Interviewer: What is the target here? These are the two chains as they stand at the outset.
Target sequence: MKWVYRECQYGDIIRVKLGSVYHYGIFASEDEVIAFGLPPTAENLKNQQDIKVLATDIDVFSCGNMIETAQLTLNEKRKRQSPDKTVSAARARIGEGSYNLIHNNCEHFVNEIVFGKKISEQELEVRRKWMRFHENKEGL
Starting binder sequence: QSFEEKLKKLGLSDEAIEALLNIKEEVKNGLLSEEQFVNKVQSVMQKNLAEAAEKGIEITAGFYSIEMDVVFLLLDELNEEVEKENQ

This is the structural model for those sequences.
């Protein structure tokens, strides 16, 4: 898939860059973006004791950053859940917790909802760096 | 620029930096799994961010998600150290 700056459409995967990583969500409307966790503003950190799947408006999701929308390949469009099923599945998971950087993050959430695959490129990068360190430590 | 200086530029407290350096040494000594490492870093970072929020420090977009940035920085430092040791 590619990431583009276009008007968000119902059932789109959207993201914003936060530091060197991304925060991901499912777009239903400008008043309903469903994501695992809030952007960590000072207010959100004070109010967020457990990171949960929740809905916000798009301005809360973006935190003033530019929103990137997933542009799917033809193969990905064929494999994805429909927009209606995507939004319904995301809404059904509102309130879920147990956030984890490597097992259950916002990227895992959107990929599981849209493609049925609980994967994260950020997790894979951690794994690559971890494996490289241990291989080098052992002289491999 | 030293590794500690990189962490300080992220706005981390001295206590958080010390905790992260201890985590790095635990990894280097083979004491942690990948999961244990990430969870310990996340715990330190959540505490540091909560303390900043209590002090009324404005949290910008570049400040959050630093948990993963710190994970990457620690792993990059560990890799650099072991590569130098293997030379």
């Amino acid at each position: 898939m590619k990431w583009v700056y276009r008007e968000c459409q119902y059932g789109d995967i959207i993201r914003v860059k936060l530091g060197s990583v991304y925060h991901y969500g499912i777009f239903a409307s400008e008043d309903e973006v469903i994501a695992f966790g809030l952007p960590p503003t000072a207010e959100n950190l004070k109010n967020q004791q457990d990171i949960k799947v929740l809905a916000t408006d798009i301005d809360v999701f973006s935190c003033g950053n530019m929103i990137e929308t997933a542009q799917l390949t033809l193969n990905e469009k064929r494999k994805r859940q429909s927009p209606d099923k995507t939004v319904s599945a995301a809404r059904a998971r509102i309130g879920e917790g147990s956030y984890n950087l490597i097992h259950n993050n916002c990227e895992h959430f959107v990929n599981e909802i849209v493609f049925g695959k609980k994967i994260s490129e950020q997790e894979l990068e951690v794994r690559r760096k971890w494996m490289r360190f241990h291989e080098n430590k052992e002289g491999l | 620029q030293s590794f500690e200086e990189k962490l300080k530029k992220l706005g981390l407290s001295d206590e958080a930096i010390e905790a992260l350096l201890n985590i790095k040494e635990e990894v280097k000594n083979g004491l942690l799994s990948e999961e244990q490492f990430v969870n310990k870093v996340q715990s330190v970072m959540q505490k540091n961010l909560a303390e900043a929020a209590e002090k009324g420090i404005e949290i910008t977009a570049g400040f959050y998600s630093i948990e993963m940035d710190v994970v990457f920085l620690l792993l990059d430092e560990l890799n650099e150290e072991v590569e130098k040791e293997n030379q």

Designer: The target is a lecithin retinol acyltransferase family protein from Clostridia, and the chain shown may be just one domain of it. The binder is a minibinder of 87 residues.

Interviewer: And where on the target does the binder sit?

Designer: On a surface built from three pieces. One is a long helix that offers greasy V126, W130 and F133 alongside positively charged R127, K129, R132 and K137. The second is a strand region with V21 and S20. The third is a set of loops around Y99, L101 and I102, with L38 and L45 at the edge. The binder covers this mostly with its helices 3 and 4. Everything we discuss, poses and outcomes alike, is a model's prediction; none of it has been checked at the bench.

Interviewer: Start with Q42 on the binder's helix 3, which rests against target L101. Is Q42->E predicted to hurt the binder's binding?

Designer: Yes, the variant is predicted to bind worse than the starting design, which stays the running best. E42 has only faint contact with target N100, L101 and I102, and nearby V38 and M68 lose their hold on L101. The two side chains are nearly the same size, so the added negative charge is the likely problem beside a greasy leucine.

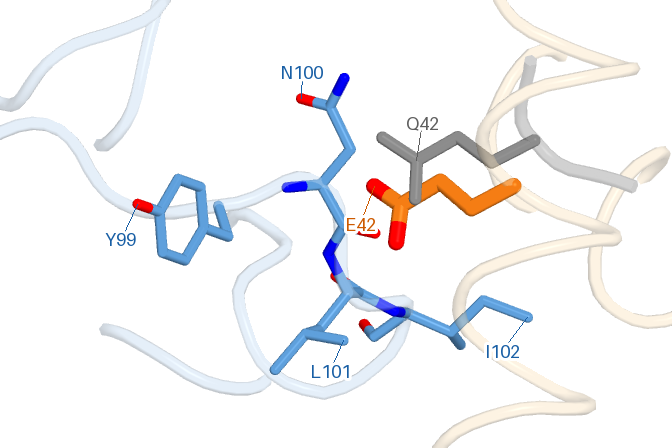
Binder mutation Q42->E beside target Y99, N100, L101 and I102, with the old side chain gray, the new one orange and the target's residues blue. These views use one predicted model apiece and draw its polar contacts as dashes; only those that persist from model to model count as bonds in the text.

Interviewer: Same position, same starting design, but now an aromatic ring in place of the glutamine that touches L101. Does Q42->Y make the binder bind better, by prediction?

Designer: No, predicted binding stays about the same, so the running best is unchanged. The binder shifts on the target, and Y42 lies against target S98 and N104 instead. M68 loses V21 and L101, while A53 gains L45. The larger ring probably can't fit where glutamine sat, and the losses and gains seem to offset each other.

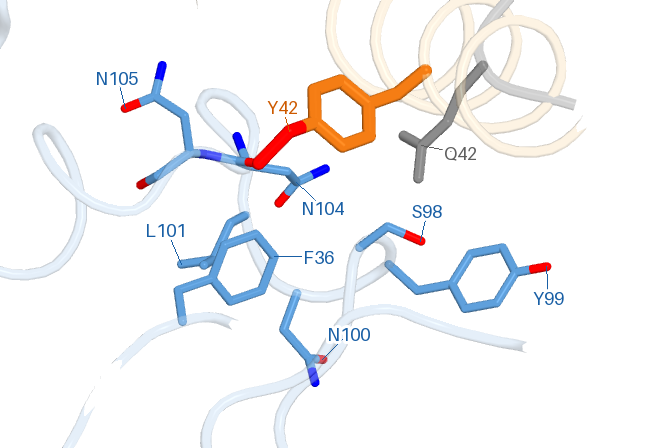
Binder mutation Q42->Y, with target S98, Y99, L101 and N104 among the residues drawn.

Interviewer: Now A61, in the loop before helix 4, with no lasting contact to the target. Is predicted binding worse or better with A61->S?

Designer: Neither; it is predicted to be essentially unchanged, and the starting design carries on. S61 doesn't reach the target either. Y64 loses its contact with target P40, apparently at little cost. Serine is nearly as small as alanine, which may be why so little happens.

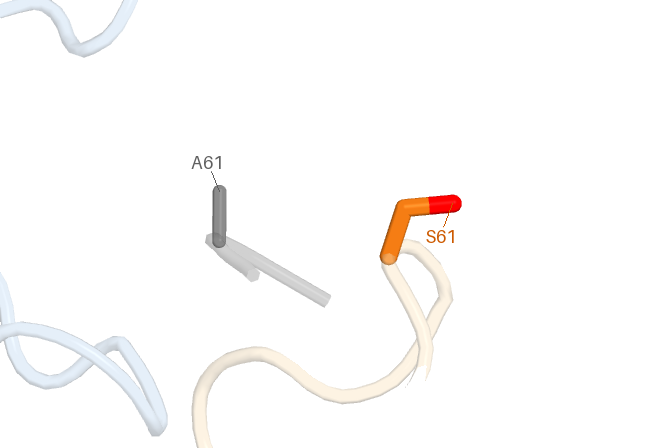
Binder mutation A61->S, with the old binder laid onto the new pose and no target residue close enough to be drawn.

Interviewer: N79 is on helix 4. Its side chain hydrogen-bonds to the backbone of target K129 and F133, and it also lies against R132 and F133. Would N79->H be considered an affinity-maturing change in the predictions?

Designer: No, it is predicted to erode affinity, and the starting design remains the running best. The model offers no pose for H79 that can be relied on, so its new contacts can't be read. A plausible reason is that the bulkier ring doesn't fit where the small asparagine made its hydrogen bonds.

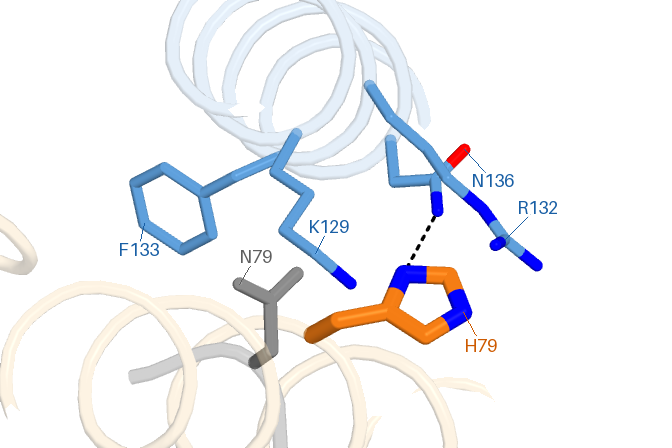
Binder mutation N79->H near target K129, R132, F133 and N136.

Interviewer: D69, also on helix 4, contacts target S20 and hydrogen-bonds to both its side chain and its backbone. Is D69->E predicted to hurt binding?

Designer: No, it helps, and by a large margin in the predictions. This variant becomes the running best, so position 69 is now glutamate. E69 keeps every contact D69 had with S20. The differences are in its neighbours: Q42 now hydrogen-bonds to the backbone of target Y99, A53 reaches L45, and Y64 trades P40 for G37. The charge is the same and the side chain is longer, so the extra length may let the binder settle better, though the contacts at S20 alone don't show why the gain is so large.

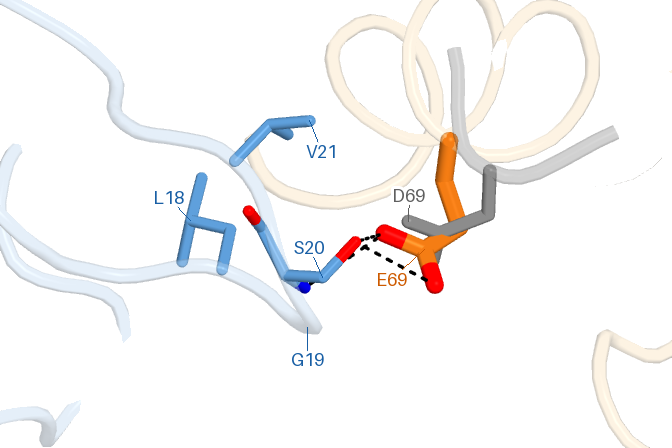
Binder mutation D69->E at target L18, G19, S20 and V21.

Interviewer: On that new running best, E34 on helix 3 forms a salt bridge with target R127 and also touches W130. Does E34->P make the binder bind better, by prediction?

Designer: No, predicted binding stays about the same, and the variant with E69 is kept. P34 still touches W130 but gives up R127. The neighbouring E35 picks up a salt bridge with R127 and a contact with I102. That replacement charge pair may be what keeps the balance.

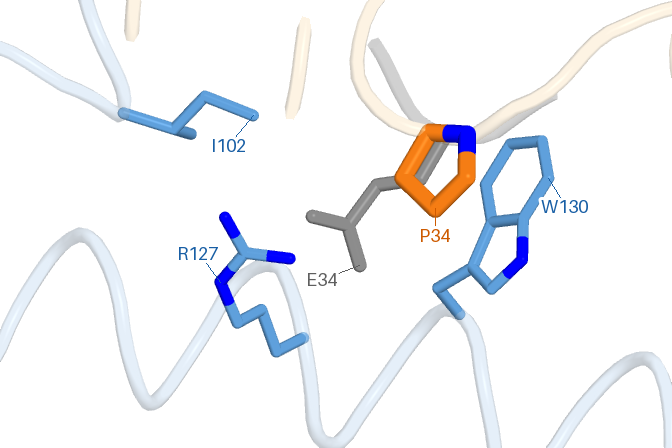
Binder mutation E34->P near target I102, R127 and W130.

Interviewer: Back to A61, which in the running best only grazes target P40 and C63. Is predicted binding worse or better with A61->E?

Designer: Worse, and by a large margin, so the running best stands. E61 has no lasting contact with the target. Elsewhere, Q42 loses both its hydrogen bond to the Y99 backbone and its contact with L101, and Y64 loses G37. Serine was tolerated here, so the trouble probably lies in glutamate's size, its charge or both.

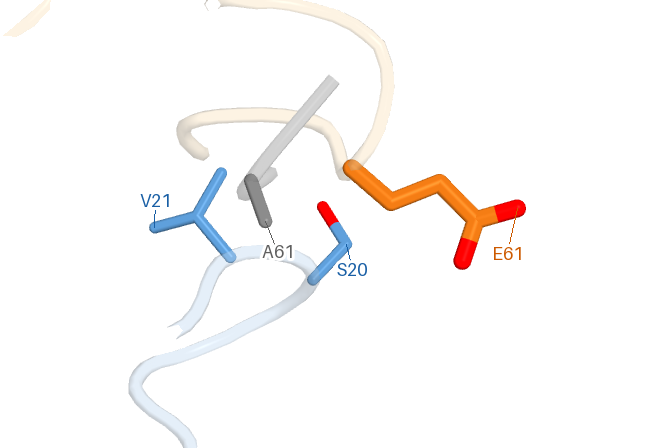
Binder mutation A61->E, with the old binder laid onto the new pose and target S20 and V21 drawn.

Interviewer: F72 on helix 4 fills a spot among target V21, E125, V126 and K129. Would F72->T count as affinity-maturing in the predictions?

Designer: No, it is predicted to erode affinity badly, and the running best is unchanged. T72 touches only K129. Q42, A53 and Y64 each lose a contact too. Threonine is smaller and more polar, so it likely leaves the greasy patch around V21 and V126 poorly covered.

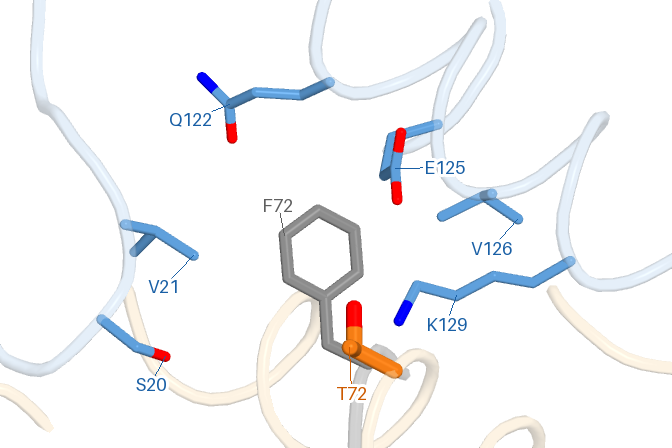
Binder mutation F72->T, with target V21, E125, V126 and K129 among the residues drawn.

Interviewer: Position 34 again, where E34 still pairs with target R127 and touches W130. Is E34->I predicted to hurt binding?

Designer: No, it helps, again by a large predicted margin. The running best now carries both I34 and E69. I34 touches target I102, R127 and W130, so it loses the salt bridge but gains a greasy neighbour. L49 and F63 also reach L38, while Y64 lets go of it. Proline removed the same charge without any benefit, so the likelier explanation is isoleucine's larger greasy surface against W130 and I102.

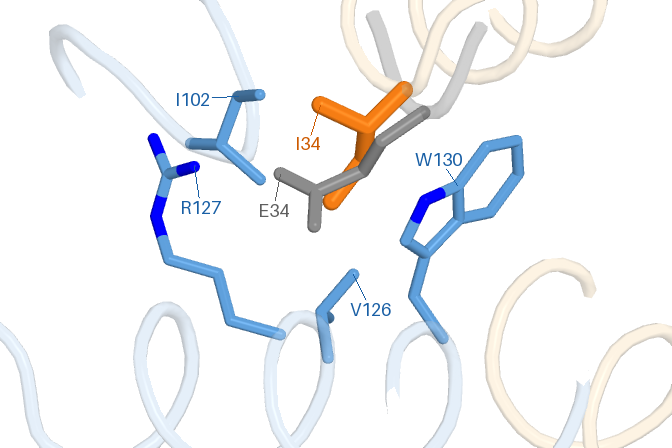
Binder mutation E34->I beside target I102, V126, R127 and W130.

Interviewer: With I34 in place, what about returning position 69 to its original residue? E69 hydrogen-bonds to the side chain and backbone of target S20. Does E69->D make the binder bind better, by prediction?

Designer: No, it is predicted to bind worse, and E69 stays. D69 keeps a hydrogen bond to S20 but loses the one to its backbone. Q42 loses the Y99 backbone, and L49 and F63 both lose L38, while Y64 gains P39 and P40. Aspartate has the same charge but is shorter, so reach is the likely issue. This agrees with the earlier swap in the other direction.

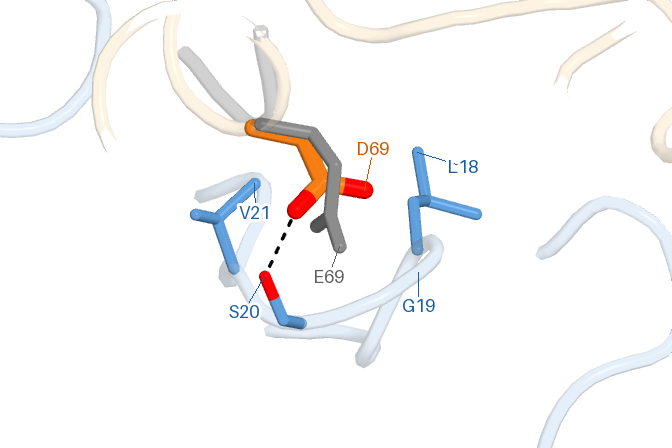
Binder mutation E69->D at target L18, G19, S20 and V21.

Interviewer: S33, in the loop leading into helix 3, just brushes target W130. Is predicted binding worse or better with S33->T?

Designer: Neither; the prediction is essentially flat, and the running best stays. T33 brushes W130 just as lightly. Threonine is only a little larger and still polar, so a small effect is unsurprising.

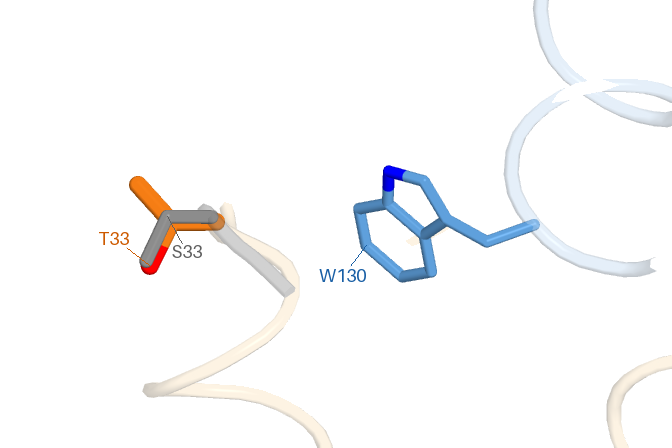
Binder mutation S33->T near target W130.

Interviewer: F63, near the start of helix 4, lies against target L38. Would F63->S be considered affinity-maturing in the predictions?

Designer: No, it is predicted to erode affinity, so F63 is kept. S63 has only a glancing contact with target L45. L49 also loses L38, and Q42 loses the Y99 backbone. A small polar side chain is probably a poor partner for leucines at this edge.

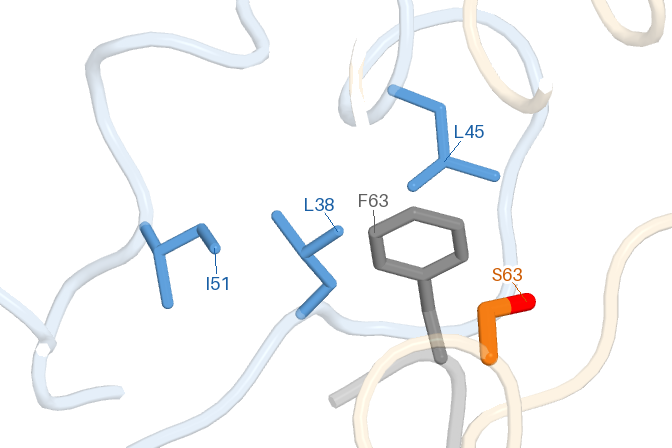
Binder mutation F63->S near target L38, L45 and I51.

Interviewer: M68 on helix 4 sits among target V21, L101, Q122 and V126. Is M68->D predicted to hurt binding?

Designer: Yes, severely, and the running best is unchanged. The model gives no trustworthy placement for D68, so there are no new contacts to describe. The likely reason is that a negative charge is put where a greasy side chain met three greasy target residues.

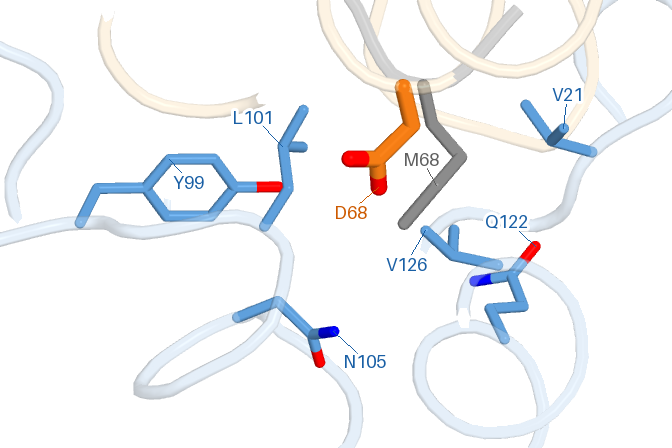
Binder mutation M68->D, laid onto the earlier design's pose, with target V21, L101, Q122 and V126 among the residues drawn.

Interviewer: V27 on helix 2 touches target W130 and F133. Does V27->I make the binder bind better, by prediction?

Designer: No, predicted binding stays about the same, and V27 remains in the running best. I27 meets the same two aromatic residues. Both side chains are greasy and close in size, so the swap changes little.

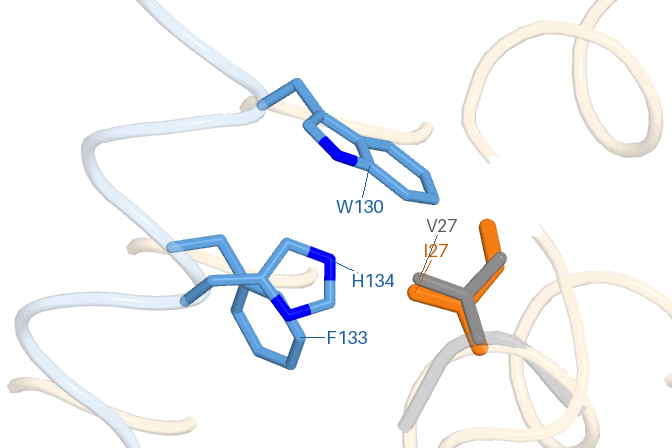
Binder mutation V27->I near target W130, F133 and H134.

Interviewer: E67 on helix 4 lies against target L101. Is predicted binding worse or better with E67->Q?

Designer: Neither; it is predicted to hold steady, and E67 stays. Q67 keeps the contact with L101. The two are nearly the same size, so the negative charge seems to matter little at this spot.

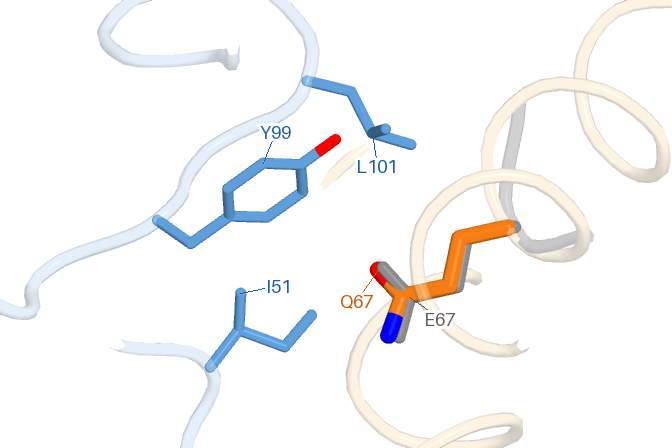
Binder mutation E67->Q near target I51, Y99 and L101.

Interviewer: F72 again, still among target V21, E125, V126 and K129. Would F72->E mature affinity in the predictions?

Designer: No, it is predicted to erode affinity by a large margin, and F72 is retained. E72 does gain a salt bridge with K129, but it loses V21, E125 and V126. E69 also loses its hydrogen bond to the S20 backbone, and L49 loses L38. One charge pair apparently can't repay the lost greasy contact, which fits the threonine result too.

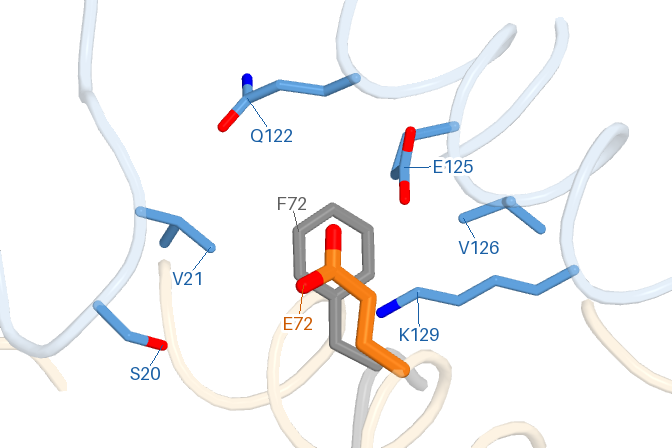
Binder mutation F72->E, with target V21, E125, V126 and K129 among the residues drawn.

Interviewer: I57 is in the loop after helix 3 and has no lasting contact with the target. Is I57->S predicted to hurt binding?

Designer: Yes, it is predicted to hurt a great deal, so I57 stays. S57 doesn't touch the target either, yet the binder shifts. Q42 loses its hydrogen bonds to the backbone of Y99 and L101, and L49 loses L38. The direct contacts can't explain this. Perhaps the greasy isoleucine helps hold the binder's own shape, which a polar serine would do less well.

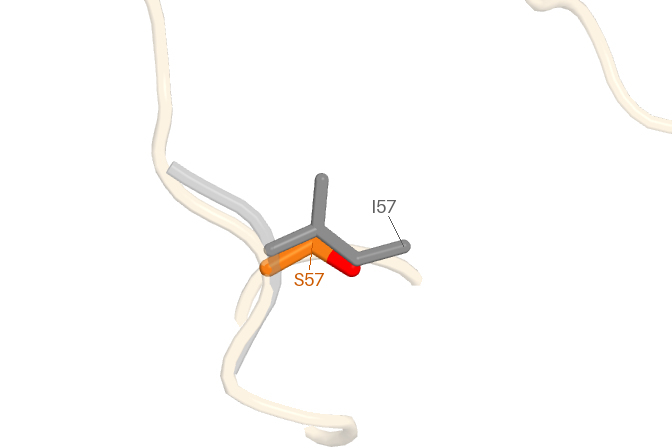
Binder mutation I57->S, with the old binder laid onto the new pose and no target residue close enough to be drawn.

Interviewer: In the running best, Q42 hydrogen-bonds to the backbone of target Y99 and L101 and rests on L101. Does Q42->N make the binder bind better, by prediction?

Designer: No, it is predicted to bind worse, and Q42 is kept. N42 has no lasting contact with the target, and both L49 and F63 lose L38. Asparagine carries the same chemical group on a shorter side chain, so it probably falls short.

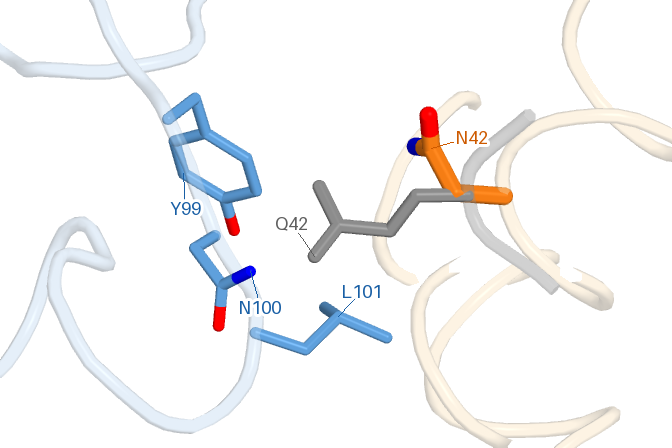
Binder mutation Q42->N near target Y99, N100 and L101.

Interviewer: And S33 once more, still just brushing target W130. Is predicted binding worse or better with S33->L?

Designer: Worse, by a large predicted margin, so S33 stays. L33 brushes W130 as lightly as serine did, but the binder shifts. Q42 loses the Y99 backbone, L49 loses L38 and A53 loses L45. Threonine was harmless, so leucine's greater bulk or greasiness may be to blame, though its own contact doesn't show how.

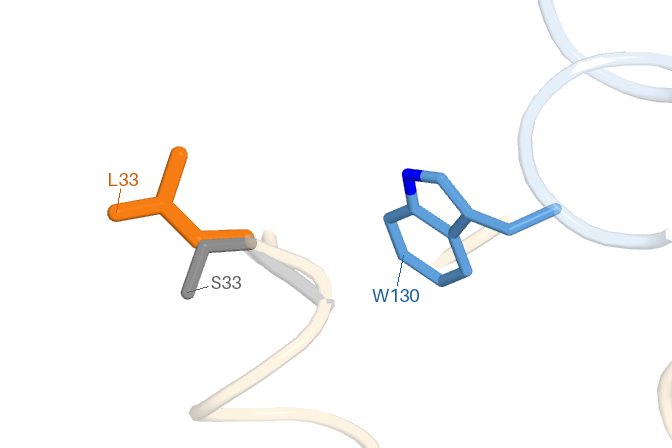
Binder mutation S33->L, with the old binder laid onto the new pose and target W130 drawn.

Interviewer: So which design finishes on top?

Designer: The one with D69->E + E34->I, predicted to bind far better than the starting design. Each mutation was favored separately when it was introduced.
Final binder sequence: QSFEEKLKKLGLSDEAIEALLNIKEEVKNGLLSIEQFVNKVQSVMQKNLAEAAEKGIEITAGFYSIEMEVVFLLLDELNEEVEKENQ

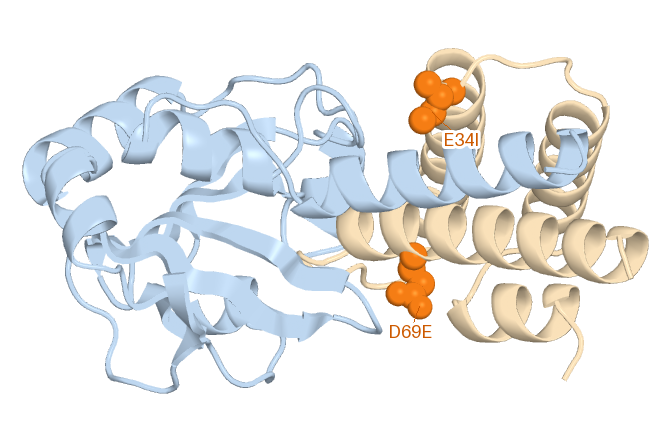
The whole final complex, with the target pale blue, the binder pale orange and the side chains that differ from the start, I34 and E69, as orange spheres.

Interviewer: What does this target want from a binder, then?

Designer: The predictions favor a greasy face on helix 4. Position 72 wants a large aromatic residue against V21 and V126; threonine and glutamate both fare far worse. Position 68 wants a greasy side chain such as methionine, not a negative charge. Position 63 favors phenylalanine over serine near L38.

On helix 3, position 34 does best with isoleucine against W130 and I102, better than either the original glutamate or proline. On helix 2, valine and isoleucine serve equally well at 27.

Interviewer: And the polar positions?

Designer: They depend on fit. At 69, glutamate beats aspartate in both directions tested, keeping its charge while reaching S20. At 42, glutamine is the safest choice: asparagine seems too short and glutamate is disfavored, while tyrosine only broke even, in the starting design and with a shifted pose. Asparagine at 79 is favored over histidine. At 67, charge appears optional.

Interviewer: What should a designer avoid?

Designer: Putting charge or small polar residues into the greasy patch, even when a new salt bridge looks tempting. Also, don't assume that residues with little target contact are free to change. Position 61 tolerates serine but not glutamate, 33 tolerates threonine but not leucine, and 57 favors isoleucine over serine, for reasons the contacts leave open. Other modelled contacts, such as D76 with K129 and E83 with R132, suit the target's positive charges, but no mutation tested them, so their importance remains a guess.